How does a binder hold a surface that is both charged and greasy? The site on this MmoB/DmpM family protein from Acinetobacter mixes acidic and hydrocarbon side chains, mostly on helices, with loops alongside. Carboxylates lose favorable contacts with water when buried, whereas hydrocarbon benefits from cover. The binder facing them is a nanobody of 117 residues.

Target sequence: MSQDKHEQDFVGPILGVGEVAEAAEEAVYIDNPDREIRIVKNSGYVRIEARGMCKITVETMADILGREFRLGELERSMPGFAGFVRTGDDEIIFMSSSK

Starting nanobody: QVQLVESGGGLVQAGGSLRLSCAASGITISLYAMAWYRQDPGKQRALVARISRFDIIYYDDSVKGRFTISRDNAKNTVHLQMNSLKPEDTAVYYCNAWSYRLGGNYWGQGTQVTVSS

The two are predicted to dock like this:
């Protein structure tokens, strides 16, 4: 049987615990509805990952938080990430390839 | 044009229950994050509970386990079931509707909740 490159395909942010990380744990399912999601919690941090690509949108985060939200707030809560990152105006995307 | 109307407040004994309702017109609440706030005299409004348009719910720690927020999209209403009420729950309660996409932030006029010991 073929073996997946499971760990190498998962990408996404590592966030410090708090309301931003809690919202992102929910947002990742909403913003990546067709992808396998993996959430790993360690002391003080939450690793939020999706297979191949992980998108987090300002719209979904703001909706969950019930307040204005800007990507700078996510970035300040993000000491690290897996994969390659691309930041747009209203979203941040983590990818397994930079292309 | 947009109107949020709270009801269900009143005077209740400690340990009792109230059910607050928020009837919305001029918006479709399924497109909004809905919330209940409270306000004490001379203070800013404080979040009590919120429910996102995806039904992701938050409660303030002081009400967790006692209050339940819910939405009825068919009736265009939001509710706050308030159980095991305490005198410190006494406040004016406001319904709020907020949307990032649509740019709206709407408030009701408030309903008084008074909990006697």
């Amino acid at each position: 049987m073929s073996q997946d490159k499971h760990e190498q395909d998962f990408v996404g942010p590592i966030l410090g615990v708090g309301e931003v990380a809690e919202a992102a744990e929910e947002a990742v399912y909403i913003d990546n509805p067709d992808r396998e999601i993996r959430i790993v919690k360690n002391s003080g941090y939450v690793r939020i990952e999706a297979r191949g690509m992980c998108k987090i949108t300002v719209e979904t985060m703001a909706d969950i938080l019930g307040r204005e939200f800007r990507l700078g707030e996510l970035e300040r809560s993000m000491p690290g990430f897996a994969g390659f990152v691309r930041t747009g105006d209203d979203e941040i995307i983590f990818m397994s390839s930079s292309k | 044009q947009v109107q949020l109307v709270e009801s269900g407040g009143g005077l209740v004994q400690a340990g009792g229950s109230l059910r607050l309702s928020c009837a919305a017109s001029g918006i479709t609440i399924s497109l909004y994050a809905m919330a209940w706030y409270r306000q004490d005299p001379g203070k800013q409004r404080a979040l009590v509970a919120r429910i996102s348009r995806f039904d992701i719910i938050y409660y303030d720690d002081s009400v967790k386990g006692r209050f339940t927020i819910s939405r009825d999209n068919a009736k265009n209403t939001v509710h706050l079931q308030m159980n095991s009420l305490k005198p410190e729950d006494t406040a004016v309660y406001y319904c709020n509707a907020w949307s990032y996409r649509l740019g709206g932030n709407y408030w009701g006029q408030g309903t008084q909740v008074t909990v006697s010991s």

All structures here, and all verdicts on whether binding rises, falls or holds, come from computation rather than measurement. Numbering is sequential along each chain, not by an antibody scheme. Substitutions are always in the nanobody, and each round is compared with the template, the best design so far.

Problem 1. A33 in CDR1 grazes target D63 and G66. In CDR2, D55 has no lasting contact, and I56 rests against target E26 and I64. Would A33S, D55G and I56L together strengthen the grip?

Solution. No, they are predicted to weaken it. The variant has no reliably modelled placement, and the loss cannot be assigned to any one substitution. The starting design remains the template.

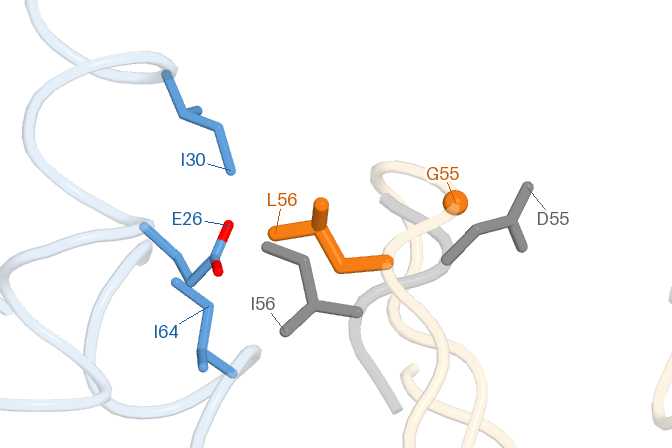
I56L and D55G near target E26, I30 and I64, with old side chains in gray, new ones in orange and target residues in blue. Only one of the repeated predictions is pictured each time, with dashes for its possible hydrogen bonds; the description keeps to bonds found in a majority of the models.

Problem 2. W98 in CDR3 lies across target A62, G66, R67 and E68. Would W98N tighten or loosen the grip?

Solution. Loosen it greatly, by prediction, leaving no dependable bound structure. Small, polar asparagine probably cannot cover the stretch that the broad indole ring does. W98 stays.

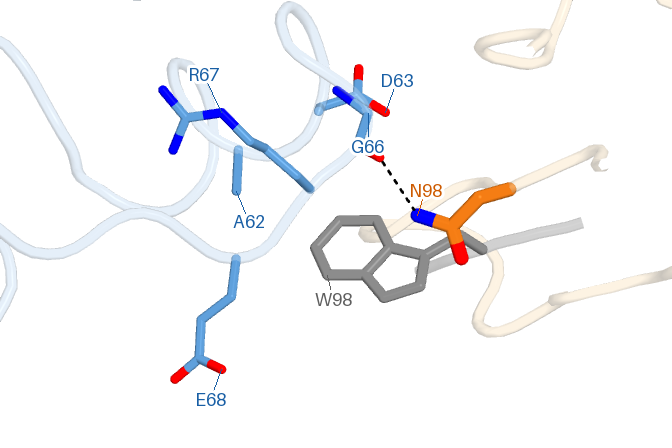
W98N beside target A62, D63, G66, R67 and E68.

Problem 3. R101 in CDR3 leans on target E59 and forms a salt bridge with it. Determine whether binding rises after R101S.

Solution. No, computed binding stays about flat. Serine only brushes E59, so the salt bridge seems to contribute little, perhaps because water competes for both charges. The template keeps R101.

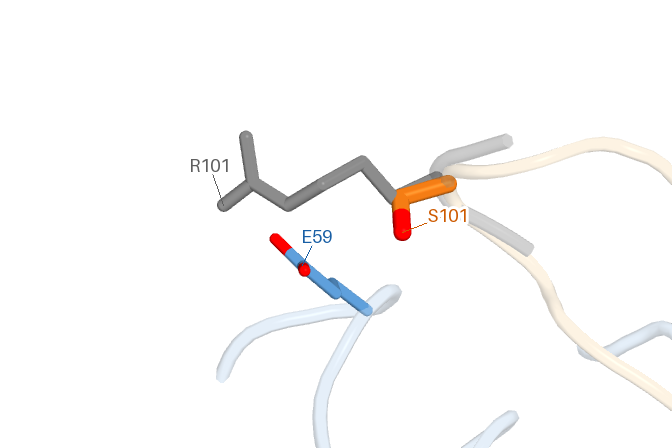
R101S beside target E59.

Problem 4. Would W98Y, which puts a different aromatic ring over target A62, G66, R67 and E68, strengthen the grip?

Solution. Yes, predicted binding is much stronger. Tyrosine covers the same residues and adds a hydrogen bond to the E68 backbone. Elsewhere, nanobody A33 settles against target D63, while nanobody R50 loses its hydrogen bond to the target L65 backbone. The likely advantage is a flat ring that also offers a well-placed hydroxyl. This variant becomes the template.

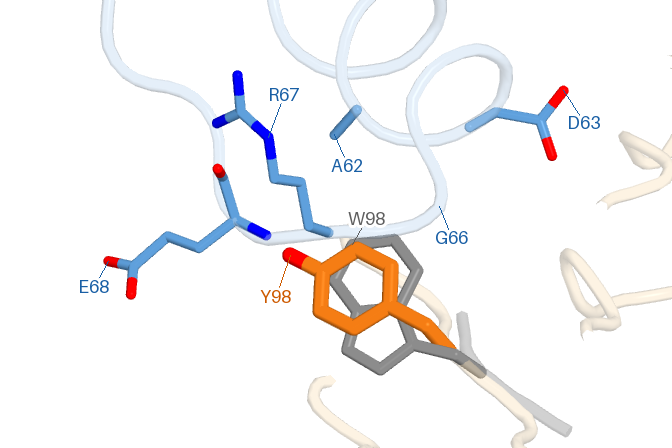
W98Y beside target A62, D63, G66, R67 and E68.

Problem 5. F54 in CDR2 touches target I30, and Y98 covers the loop around target G66. Y100 in CDR3 lies against target V58, E59 and A62 and hydrogen-bonds to D90. Would F54L, Y98A and Y100G tighten or loosen the grip?

Solution. Loosen it sharply, in the prediction, with no trustworthy complex. Removing these rings together probably strips away too much contact surface, though their shares cannot be separated. None is kept.

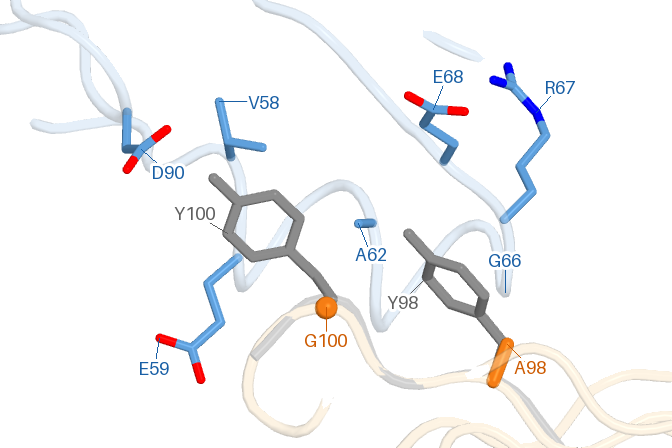
Y98A and Y100G, overlaid on the template's pose, with target V58, E59, A62, G66, R67, E68 and D90.

Problem 6. The methyl group of A33 now sits against target D63. Determine whether binding rises after A33H.

Solution. No, predicted binding falls steeply, and the nanobody cannot be placed with confidence. An imidazole ring is probably too bulky this close to the target helix. A33 stays.

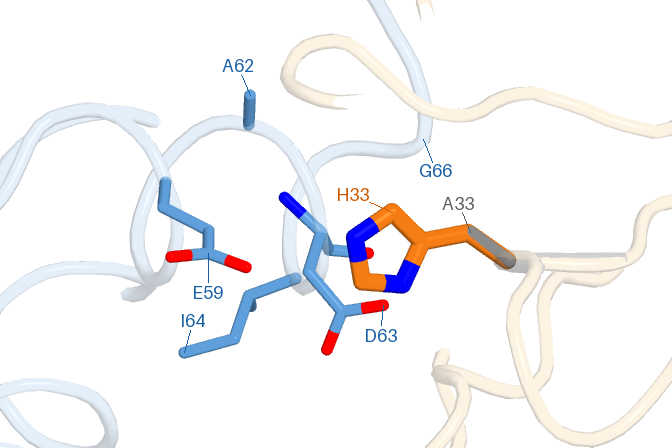
A33H, overlaid on the template's pose, with target E59, A62, D63, I64 and G66.

Problem 7. The ring of F54 meets the hydrocarbon side chain of target I30. Would F54D strengthen the grip?

Solution. No, modelled binding stays roughly where it was. Aspartate still reaches I30, although it brings a negative charge close to target D63. Tolerance of so drastic a change suggests that the ring carries little of the interface. The template is unchanged.

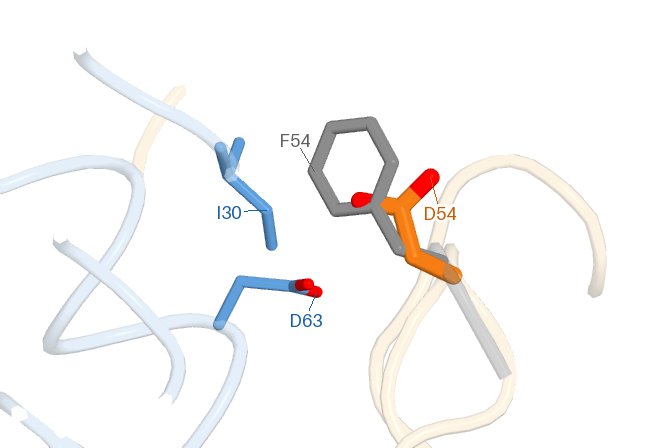
F54D beside target I30 and D63.

Problem 8. I56 touches target E26 and I64, Y98 bonds to the target E68 backbone, and Y100 spans target V58, E59, A62 and D90. Would I56K, Y98S and Y100R tighten or loosen the grip?

Solution. The prediction is a far looser grip, without a credible bound arrangement. Losing the ring at 98 is a plausible cause, given W98N, but this round cannot judge the new positive charges individually. All are discarded.

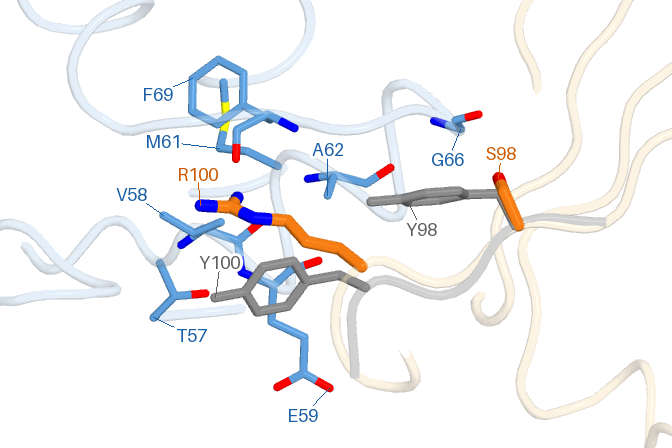
Y100R and Y98S, overlaid on the template's pose, with target T57, V58, E59, M61, A62, G66 and F69.

Problem 9. Y100 lies along target V58, E59 and A62 while hydrogen-bonding to D90. Determine whether binding rises after Y100H.

Solution. No, it is computed to fall. Histidine keeps the helix contacts and its backbone bonds to target D63, but the link to D90 disappears, and nanobody A33, S52 and R53 give up contacts with D63. The shorter side chain probably cannot reach D90. Y100 stays.

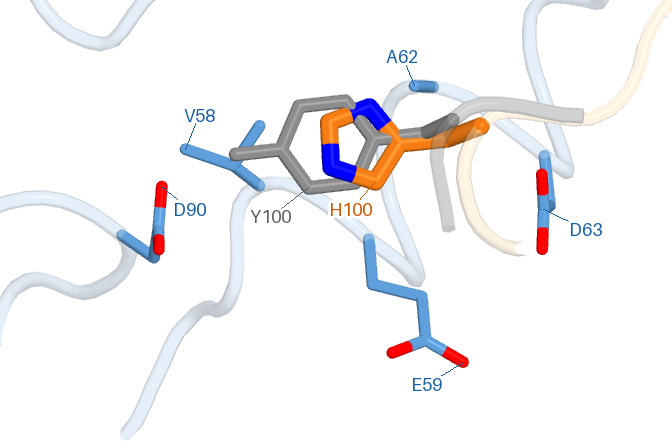
Y100H beside target V58, E59, A62, D63 and D90.

Problem 10. In CDR2, R50 touches target I64 and L65 and bonds to the I64 backbone, while R53 forms salt bridges with target E59 and D63. Y98 bonds to the target E68 backbone. Would R50V, R53N and Y98H strengthen the grip?

Solution. No, a much weaker grip is predicted, and no reliable complex emerges. Several polar attachments are disturbed at once, so none can be singled out. The template stands.

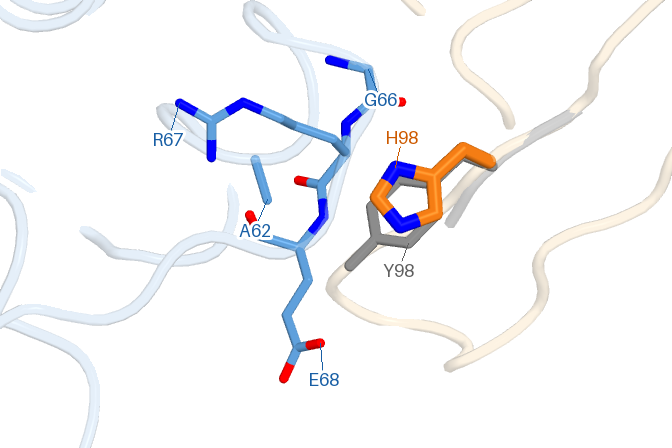
Y98H, overlaid on the template's pose, with target A62, G66, R67 and E68.

Problem 11. A33 touches target D63, D55 has no persistent partner, and Y98 bonds to the target E68 backbone. Would A33S, D55G and Y98W tighten or loosen the grip?

Solution. Loosen it, as modelled. S33 gains a hydrogen bond to the D63 backbone, and G55 remains out of contact. Tryptophan covers the same surface as tyrosine but lacks the E68 bond. Undoing round 4 probably explains the loss, although the other substitutions are not isolated. None is adopted.

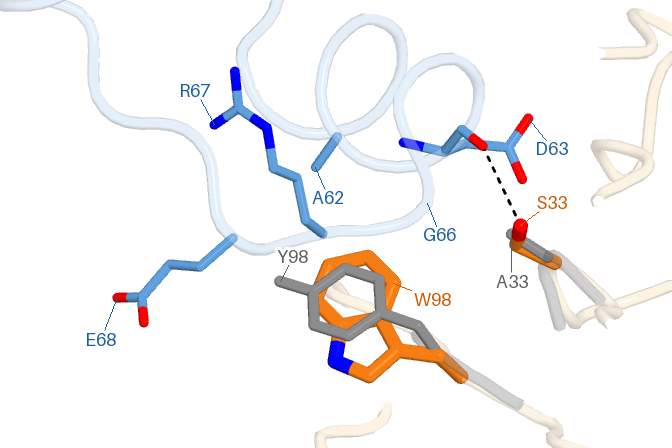
Y98W and A33S beside target A62, D63, G66, R67 and E68.

Problem 12. Y100 offers a ring to target V58, E59 and A62 and a polar tip to D90. Determine whether binding rises after Y100I.

Solution. No, predicted binding drops heavily, and the bound position becomes uncertain. Isoleucine is short, branched and unable to hydrogen-bond through its side chain. Together with histidine, it suggests that this position needs both reach and a polar end. The template keeps tyrosine.

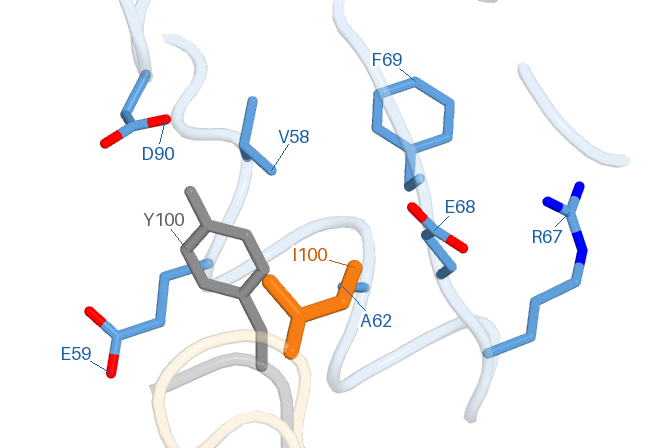
Y100I, overlaid on the template's pose, with target V58, E59, A62, R67, E68, F69 and D90.

Problem 13. In the current template, R101 simply rests against target E59. Would R101G strengthen the grip?

Solution. No, expected binding hardly moves. Glycine makes only glancing contact with E59, so, as with serine, the arginine side chain looks dispensable. Nanobody A33, S52 and R53 lose the same D63 contacts as in round 9, suggesting that those were not the main problem there. The template is unchanged.

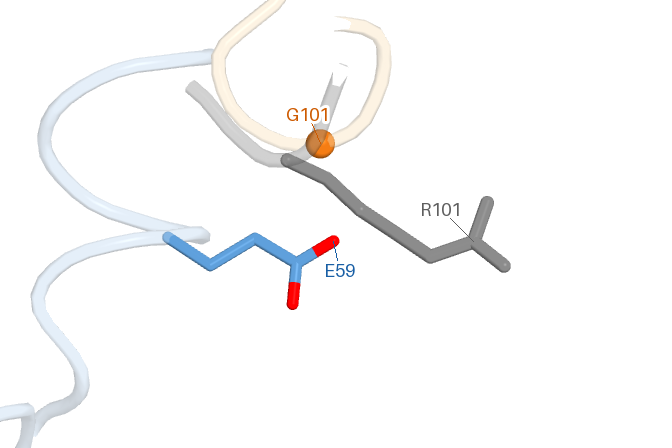
R101G beside target E59.

Problem 14. I56 sits against both the acidic E26 and the nonpolar I64 of the target. Would I56K alone tighten or loosen the grip?

Solution. Loosen it severely, by prediction. Lysine touches E26 without forming a salt bridge and loses contact with I64. Compact hydrocarbon appears to suit this spot better than a flexible, charged chain, despite the neighboring acid. I56 stays.

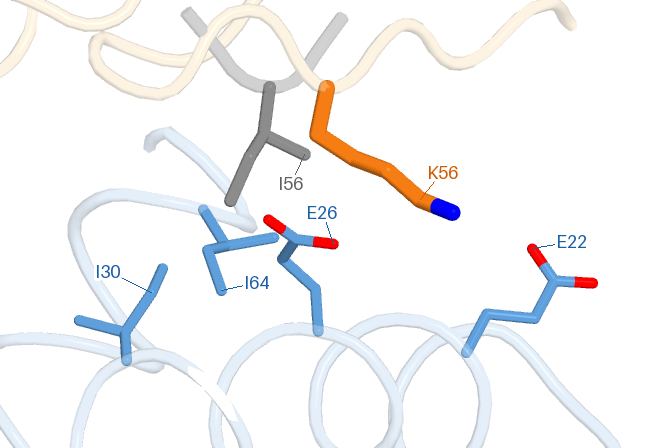
I56K beside target E22, E26, I30 and I64.

Problem 15. R53 pairs with target E59 and D63, F54 touches target I30, and Y100 reaches past target V58, E59 and A62 to D90. Determine whether binding rises after R53T, F54Y and Y100R.

Solution. Yes, it is predicted to rise. T53 gives up the salt bridges but hydrogen-bonds to D63 through both side chain and backbone. Y54 still touches I30. R100 preserves the helix contacts and forms salt bridges with E59 and D90. Arginine's length and charged tip plausibly suit these acids, but the gain belongs to the set, which enters the template whole.

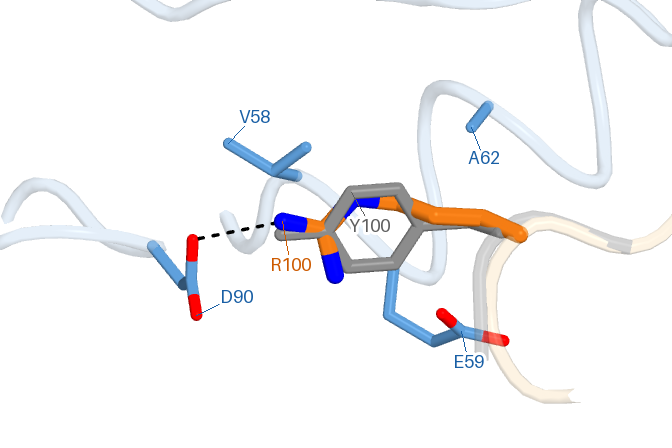
Y100R beside target V58, E59, A62 and D90.

Problem 16. S52 in CDR2 sits against target D63, Y98 bonds to the target E68 backbone, and R100 bridges target E59 and D90. Would S52Y, Y98D and R100Y strengthen the grip?

Solution. No, the computed grip is far weaker, with no convincing placement. Crowding at 52, an acid replacing the ring near E68, and removal of the salt bridges could each contribute. None is carried forward.

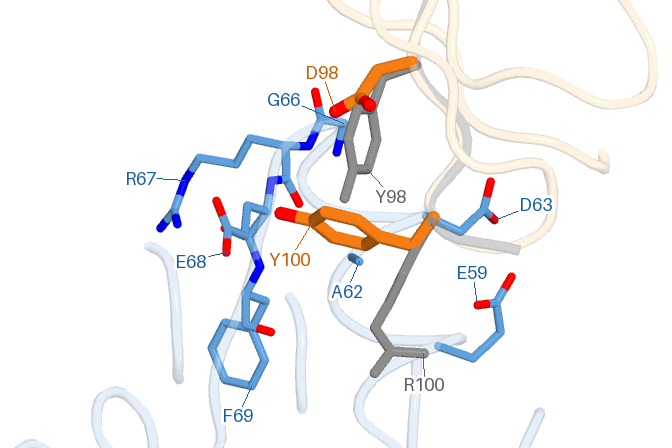
R100Y and Y98D, overlaid on the template's pose, with target E59, A62, D63, G66, R67, E68 and F69.

Problem 17. T53 hydrogen-bonds to target D63, I56 touches target E26 and I64, and Y98 bonds to the target E68 backbone. Would T53I, I56L and Y98F tighten or loosen the grip?

Solution. Loosen it greatly, according to the prediction. All the new side chains still touch their partners, but the hydrogen bonds from 53 and 98 vanish, and nanobody R100 loses its salt bridge to target E59. A new bridge from nanobody R50 to target E19 does not make up the difference. The missing hydroxyls are likely culprits, though neither is tested alone. The template stands.

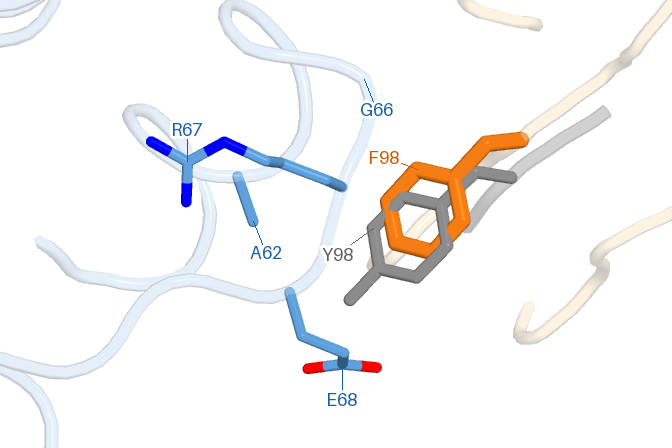
Y98F beside target A62, G66, R67 and E68.

Problem 18. L31 in CDR1 has no lasting contact with the target. Determine whether binding rises after L31E.

Solution. Yes, predicted binding rises. Glutamate makes no lasting contact either, so the contacts do not explain the gain. L31E joins the template.

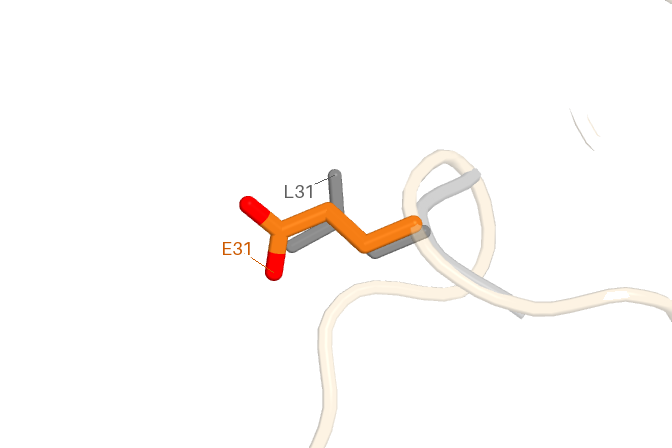
L31E, with no target residue near enough to be drawn.

This last template is the best design overall. It carries L31E, R53T, F54Y, W98Y and Y100R, has a confidently modelled interface, and is predicted to bind far better than the starting nanobody.

Final nanobody: QVQLVESGGGLVQAGGSLRLSCAASGITISEYAMAWYRQDPGKQRALVARISTYDIIYYDDSVKGRFTISRDNAKNTVHLQMNSLKPEDTAVYYCNAYSRRLGGNYWGQGTQVTVSS

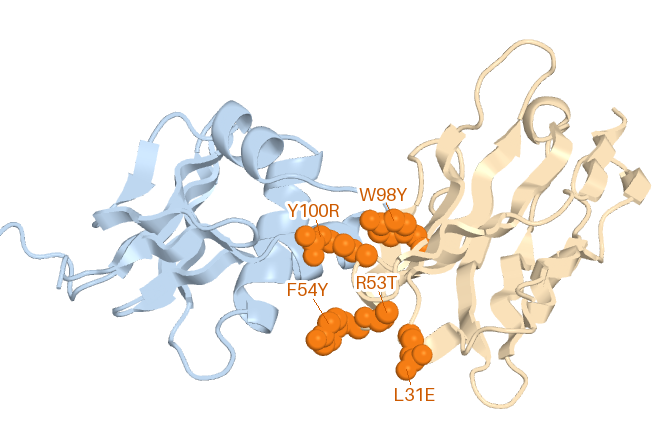
The whole final complex, with the target in pale blue, the nanobody in pale orange and side chains that differ from the start as orange spheres.

What does this target want from a binder? The predictions favor a CDR3 anchored at positions 98 and 100. Tyrosine suits 98, covering target A62, G66 and R67 while bonding to the E68 backbone. Position 100 does best with a long, polar-tipped side chain that lies along target V58, E59 and A62 and reaches D90. Tyrosine serves, and arginine appears in the best design.

In CDR2, the favored arrangement has isoleucine at 56 against target E26 and I64, and small polar residues at 52 and 53 beside target D63. R50 bonds to the target I64 backbone. Of these, only position 56 is tested alone. Positions 54 and 101 look tolerant, and glutamate at 31 is favored for no evident structural reason.

The predictions argue against bulk at 33, lysine at 56, loss of the aromatic ring at 98, and short or purely nonpolar side chains at 100. Although the site is acidic, they do not reward positive charge everywhere: each side chain must also fit the surface beneath it.